Client: The target is a YiiX/YebB-like N1pC/P60 family cysteine hydrolase from Lactococcus.

Target sequence: MIAITNRGISGSWHAGIVAPQYPKVTAESSPNTNGVRFQSNFEGRGKVGKYNVWQTGVKSTSVSQDWHAGHWAGRQAGKPYNFNFYRTNNRNSFYCSQLVWAAYMDVAKVNLNTSAYDIPGARAIHPSELLYNNKVQLIYRAK

Starting antibody Fv, numbered sequentially along each chain: VH: QVQLVQSGAEVKKPGSSVKVSCKASGGTFNNYVVSWVRQAPGQGLEWMGGIVFGLGITNYAQKFQGRVTITADESTSTAYMELSSLRSEDTAVYYCARKDFFDHDFGFWGQGTLVTVSS VL: DIQMTQSPSSLSASVGDRVTITCRASQSINELLNWYQQKPGKAPKLLIYAADLLQSGVPSRFSGSGSGTDFTLTISSLQPEDFATYYCQQGYSYPPTFGQGTKVEIK

The predicted pose of the binder on its target:
Amino acid sequence: MIAITNRGISGSWHAGIVAPQYPKVTAESSPNTNGVRFQSNFEGRGKVGKYNVWQTGVKSTSVSQDWHAGHWAGRQAGKPYNFNFYRTNNRNSFYCSQLVWAAYMDVAKVNLNTSAYDIPGARAIHPSELLYNNKVQLIYRAK
Amino acid sequence: QVQLVQSGAEVKKPGSSVKVSCKASGGTFNNYVVSWVRQAPGQGLEWMGGIVFGLGITNYAQKFQGRVTITADESTSTAYMELSSLRSEDTAVYYCARKDFFDHDFGFWGQGTLVTVSS
Amino acid sequence: DIQMTQSPSSLSASVGDRVTITCRASQSINELLNWYQQKPGKAPKLLIYAADLLQSGVPSRFSGSGSGTDFTLTISSLQPEDFATYYCQQGYSYPPTFGQGTKVEIK
Repeated sequence: MIAITNRGISGSWHAGIVAPQYPKVTAESSPNTNGVRFQSNFEGRGKVGKYNVWQTGVKSTSVSQDWHAGHWAGRQAGKPYNFNFYRTNNRNSFYCSQLVWAAYMDVAKVNLNTSAYDIPGARAIHPSELLYNNKVQLIYRAK
Repeated sequence: QVQLVQSGAEVKKPGSSVKVSCKASGGTFNNYVVSWVRQAPGQGLEWMGGIVFGLGITNYAQKFQGRVTITADESTSTAYMELSSLRSEDTAVYYCARKDFFDHDFGFWGQGTLVTVSS
Repeated sequence: DIQMTQSPSSLSASVGDRVTITCRASQSINELLNWYQQKPGKAPKLLIYAADLLQSGVPSRFSGSGSGTDFTLTISSLQPEDFATYYCQQGYSYPPTFGQGTKVEIK
């Protein structure tokens, strides 16, 4: 299950993926955590009223593939943050939405990138592409 | 926080070139996009092209390909747009606009630079 | 390129009126549509992004809706400061493209 947030005040987007290594955690990469970490209380972010929160699922993947994508992302914990947002093929560092994209690409060969935010010669994975995407289905939205 | 400050108005003759600057100060990330959008008197907004800071990758609208050159000085956070072979139809206000990667589209605009092309 | 078509091109309205502006994309852009307000002599100002999300500091009388190809900006109760030109813009694919604009004038 893919987790997407937008801070209502700042408008900044973020993304993560539910990871099966621990109960009720997500794997997320952030400059604040200096890379990939497990985080708790993703659902609670919407209850504070400072975040827009969505959860989506990939339409074409099995339950087993979803589990392995989340597990794969959790196995990246400890890797540093990727500050070069147009270099997405790197697996040694991750930004938030790149981590989720890479999990589904490597585990299920599902490419969640869209043409949004891409430029000729450089592809990028924006967190909103994991929400506004015909390959995913909205599961949950908190206002 | 993010402020875009453009160079001043210019009067140019047909056939000459103009170079407009845009200092895009503030913010915390290196990979932001500065775009150039122009608006002729009484007309709508027209995207001309843009540059990715940190990578130097440029993209131009087909209409301006060959006449526009967009560059950046990343040490000063300044973008430049040069338009050559000017015609009277190029009389417009030229805006720069900035999008940081994780933020919404074109949330920050410069004040505009009027370029007048007359004989 | 994705062509963006706004309607109407202009409208006259009174303070307190409900105003609706539409924008149509020549192909699906999902929800990746922005709305801008521009007053004479000023740069455009972002109002709405991702079709329905309000930019910080934008009054709640502004709202957006739509997905795919058809989008709407609504001002629920027009205020004197809302007389301006409004533009839609798709952020779905290169190159970004704008609608032709809708001028909202005092009646």

Consultant: All structures and binding effects here are predicted, not measured.

Client: The first mutant is heavy F29→L/light L32→I. Heavy F29 rests against target F85, and light L32 against target Y132. Is binding impaired?

Consultant: Yes, predicted binding is severely impaired. No reliable pose emerges, so neither mutation can be singled out. The starting design remains the parent.

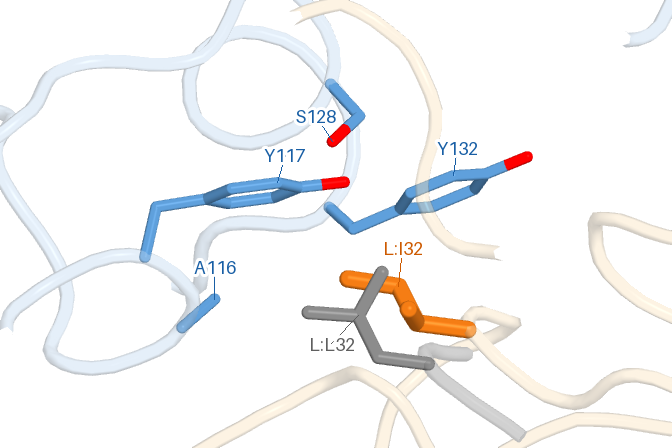
Light L32→I near target Y117 and Y132, with the old side chain gray, the new one orange and target residues blue. Only one of the repeated predictions is pictured each time, with dashes for its possible hydrogen bonds; the discussion ignores those that don't recur across predictions.

Client: Heavy D103 hydrogen-bonds to target S12, and heavy D105 grazes target Y117. Would heavy D103→E/D105→H hurt the binder's grip?

Consultant: No, it should improve it, and this becomes the parent. Heavy E103 lies against target S12, while heavy H105 has no lasting contact. The pose shifts, moving the hydrogen bond of heavy N31 from the backbone of target F85 to that of F83. The repositioning may help, but neither mutation earns sole credit.

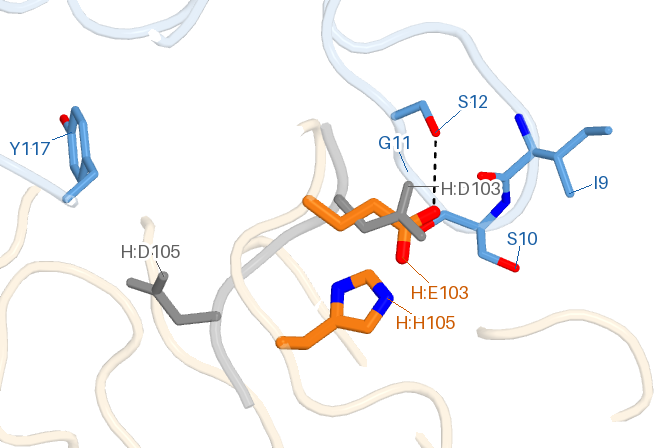
Heavy D103→E/D105→H with target S10, G11, S12 and Y117.

Client: Heavy F101 sits among target F85, Y86, Y95, A124, I125 and H126, its backbone hydrogen-bonded to that histidine. Can heavy F101→E out-bind the parent?

Consultant: No, it is predicted to fall far short, with no dependable pose. This largely aromatic, nonpolar patch probably cannot repay the cost of stripping water from a carboxylate.

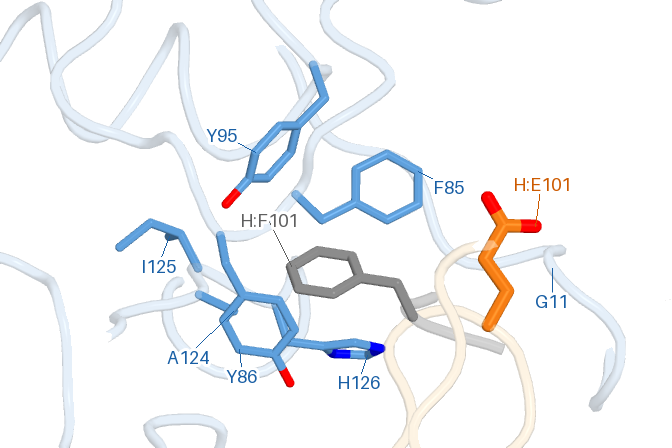
Heavy F101→E with target F85, Y86, Y95 and H126.

Client: Light G91 brushes target Y117, and light Y92 leans on it. Is binding impaired by light G91→A/Y92→R?

Consultant: Not at all; predicted binding is enhanced, and both mutations carry forward. Light A91 still brushes target Y117, and light R92 lies against it. Arginine could form a cation–π interaction with that ring, and alanine could stiffen the loop, but their contributions aren't separated.

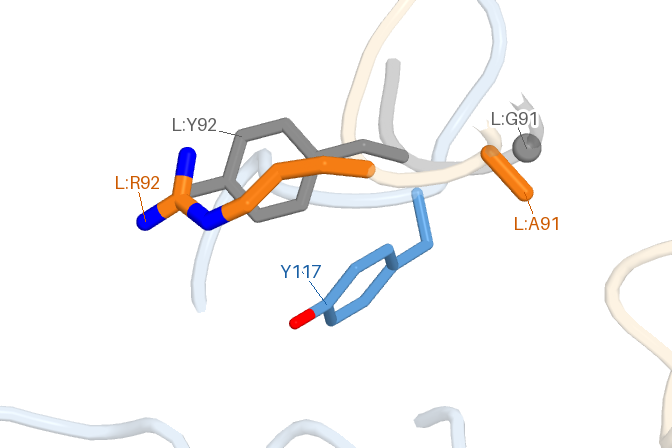
Light G91→A/Y92→R with target Y117.

Client: Heavy F101 occupies its aromatic patch. Heavy F102 contacts target S12, F85, Y95, C96 and P127, and shares a backbone hydrogen bond with target W13. Would heavy F101→L/F102→Y loosen the grip?

Consultant: Yes, it should weaken binding greatly, and no trustworthy pose results. Leucine offers less flat surface and tyrosine adds a hydroxyl to accommodate; either might spoil the fit.

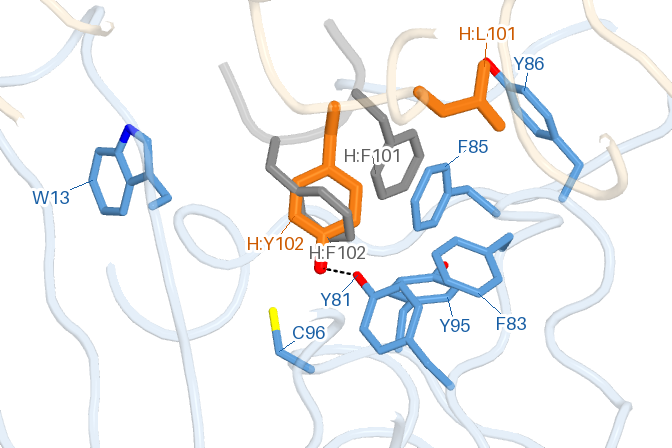
Heavy F101→L/F102→Y with target W13, F85, Y86, Y95 and C96.

Client: Heavy N30 has no stable target contact, while light R92 lies on target Y117. Can heavy N30→K/light R92→Y out-bind the parent?

Consultant: No, its computed binding falls far short. Heavy K30 finds no steady partner, and the restored light Y92 only skims target S115, A116 and Y117. Light E31 also loses its hydrogen bond to target Y132. This fits a useful role for the arginine, though the lysine may share the blame.

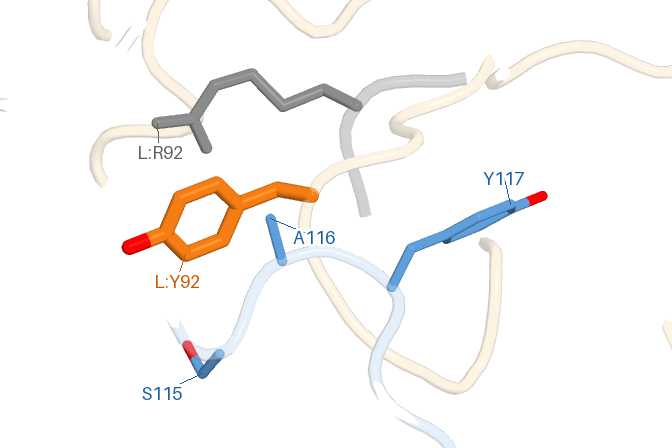
Light R92→Y with target S115, A116 and Y117.

Client: Heavy F102 nestles by target F85, Y95, C96 and P127, and light L32 touches target Y117 and Y132. Is binding impaired by heavy F102→L/light L32→A?

Consultant: Yes, heavily, according to the prediction, which settles on no clear pose. Both side chains shrink, so lost hydrophobic packing at either site is plausible.

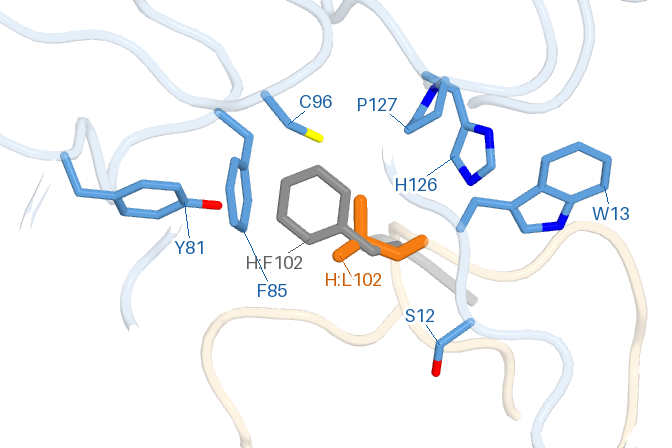
Heavy F102→L with target W13, F85, C96 and P127.

Client: Heavy G50 just reaches target I119, and light Y94 lies along target Y117 through P120. Would heavy G50→K/light Y94→W hurt the grip?

Consultant: Yes, much weaker binding is expected. Heavy K50 only grazes target Y86, and light W94 trades that whole stretch for a faint touch on target A116. Heavy I57 and N59 lose contacts with the same loop. The added bulk or charge probably displaces it.

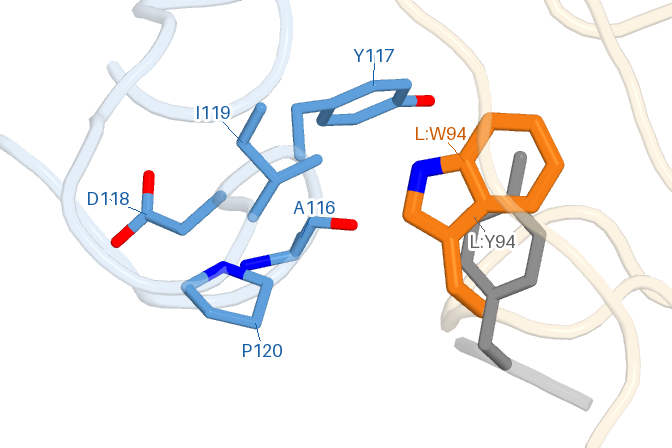
Light Y94→W with target A116 through P120.

Client: Heavy G54 makes no consistent contact with the target. Can heavy G54→V out-bind the parent?

Consultant: No, it is predicted to fall well short. Valine makes no steady contact either, so direct contacts don't explain the large drop. Glycine may permit a backbone turn that valine resists, which would fit nearby heavy I57 losing touch with target G121.

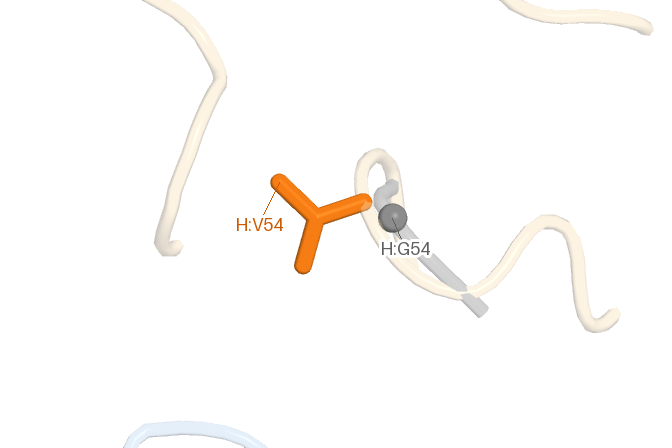
Heavy G54→V, with the old binder overlaid on the new pose and no target residue close enough to draw.

Client: Heavy G50 skims target I119, and heavy F102 sits by target F85, Y95, C96 and P127. Is binding impaired by heavy G50→A/F102→Y?

Consultant: Yes, modelled binding is sharply impaired. Heavy A50 still skims target I119. Heavy Y102 keeps the backbone bond to target W13 and adds a hydrogen bond to Y81, but leaves target S12 and Y95. The new bond may not repay the disturbed packing, although the alanine could also contribute.

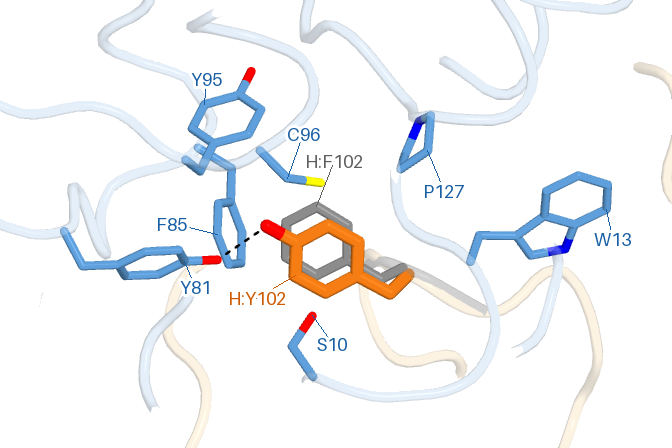
Heavy F102→Y with target W13, Y81, F85 and Y95.

Client: Would heavy F102→T alone, replacing the ring in that same pocket, hurt the grip?

Consultant: Yes, it should weaken binding drastically, leaving no credible pose. Threonine is probably too small and polar to fill the space.

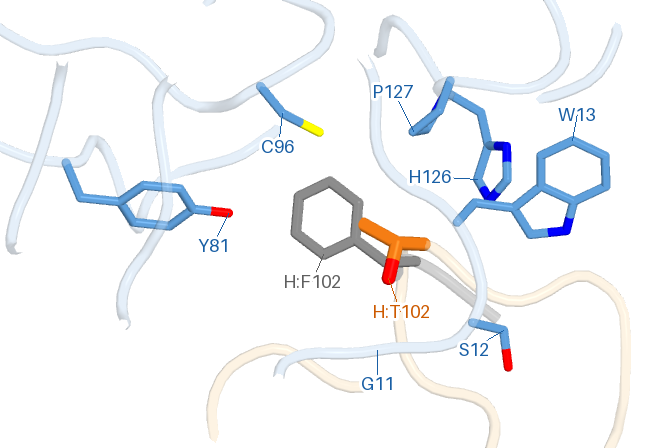
Heavy F102→T with target W13, Y81, C96 and P127.

Client: Light E31 both hydrogen-bonds to target Y132 and rests against it. Can light E31→D out-bind the parent?

Consultant: No, it falls short in the prediction. Light D31 keeps the hydrogen bond but loses the packing. With the charge unchanged, glutamate's extra methylene seems to matter.

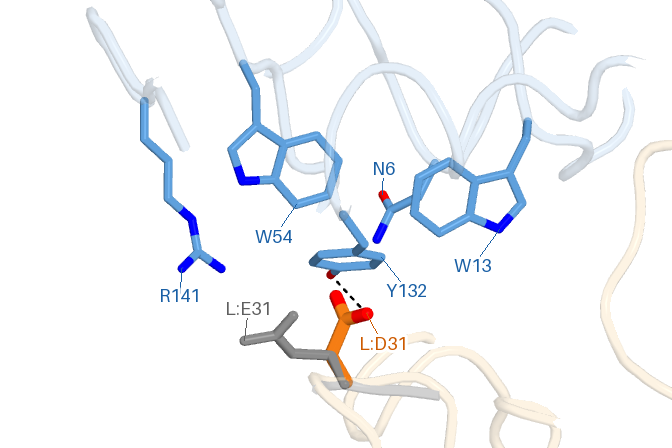
Light E31→D with target W13, Y132 and R141.

Client: Heavy N31 hydrogen-bonds to the backbone of target F83 and touches F85; heavy I57 covers target G121 and A122. Is binding impaired by heavy N31→D/I57→V?

Consultant: Yes, a large loss is predicted. Heavy D31 touches target F85 and Y86 but lacks the hydrogen bond, while heavy V57 keeps the same partners. Aspartate cannot donate to a backbone carbonyl as asparagine can, which may matter, as may valine's smaller surface.

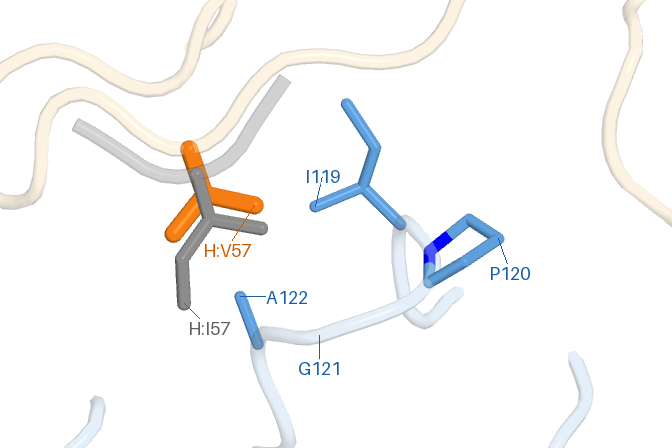
Heavy I57→V with target I119 through A122.

Client: Heavy H104 contacts target W13, Y117 and H126 and hydrogen-bonds to target S128. Would heavy H104→T hurt the grip?

Consultant: Yes, it should weaken binding. Heavy T104 retains only target W13, probably because it lacks the ring's reach across these neighbors.

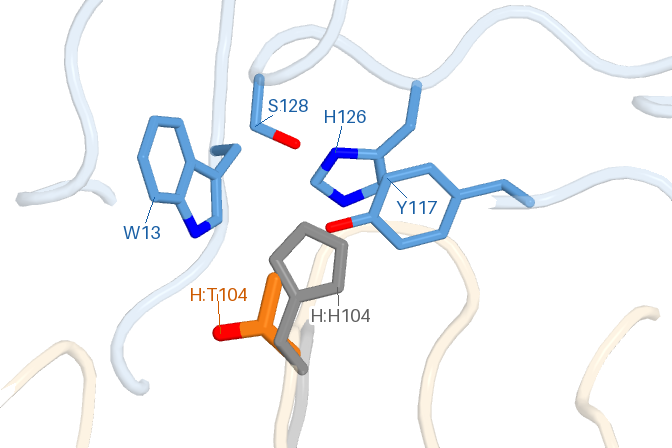
Heavy H104→T with target W13, Y117, H126 and S128.

Client: Light Y49, in the framework, hydrogen-bonds to target R7. Can light Y49→H out-bind the parent?

Consultant: Yes, it is predicted to, and the mutation is kept. Light H49 gives up that bond and merely brushes target G11. Heavy F102 also loses contact with target S12, and heavy H104 with target H126, so the contacts don't explain the gain.

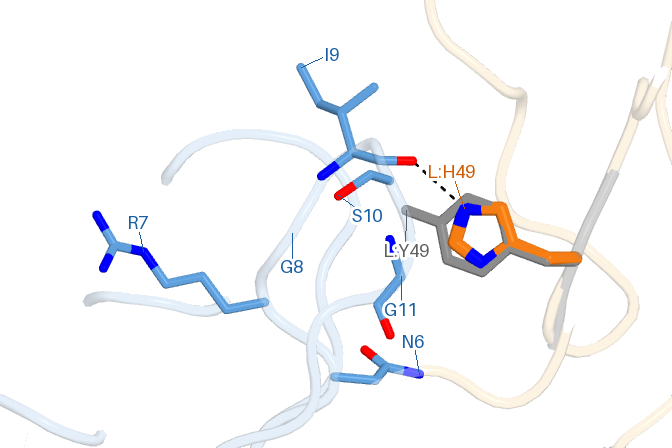
Light Y49→H with target N6 through G11.

Client: Which design is best overall?

Consultant: The one combining heavy D103→E/D105→H with light Y49→H/G91→A/Y92→R. It is predicted to bind far better than the start, with a confidently modelled interface.

Its sequence is: VH: QVQLVQSGAEVKKPGSSVKVSCKASGGTFNNYVVSWVRQAPGQGLEWMGGIVFGLGITNYAQKFQGRVTITADESTSTAYMELSSLRSEDTAVYYCARKDFFEHHFGFWGQGTLVTVSS VL: DIQMTQSPSSLSASVGDRVTITCRASQSINELLNWYQQKPGKAPKLLIHAADLLQSGVPSRFSGSGSGTDFTLTISSLQPEDFATYYCQQARSYPPTFGQGTKVEIK

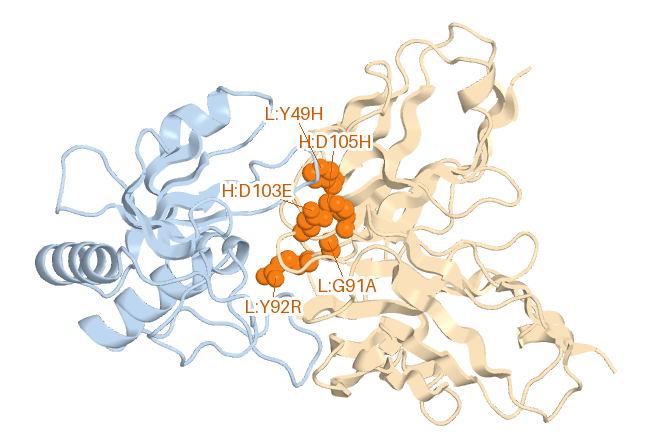
The whole final complex, target pale blue and binder pale orange, with side chains that differ from the start as orange spheres.

Client: What does this target want from a binder?

Consultant: The predictions favor phenylalanines at heavy 101 and 102, in the third heavy-chain binding loop, against the hydrophobic surface around target F85, Y86, Y95 and P127. They also favor histidine at heavy 104, reaching target W13, Y117 and S128, and glutamate over aspartate at light 31, beside target Y132. Glycine at heavy 54 and histidine at light 49 are preferred for less evident reasons.

Paired mutations give less certain support to light Y94 and heavy I57 along the target's 117–122 loop, light R92 and L32 on target Y117, heavy N31 by target F85, and heavy E103 by target S12.

The predictions argue against an acid at heavy 101, a small polar residue at heavy 102, and probably added bulk at heavy 50 or light 94. They also caution against judging by hydrogen bonds alone: a mutant can gain one and fare worse, or lose one and fare better.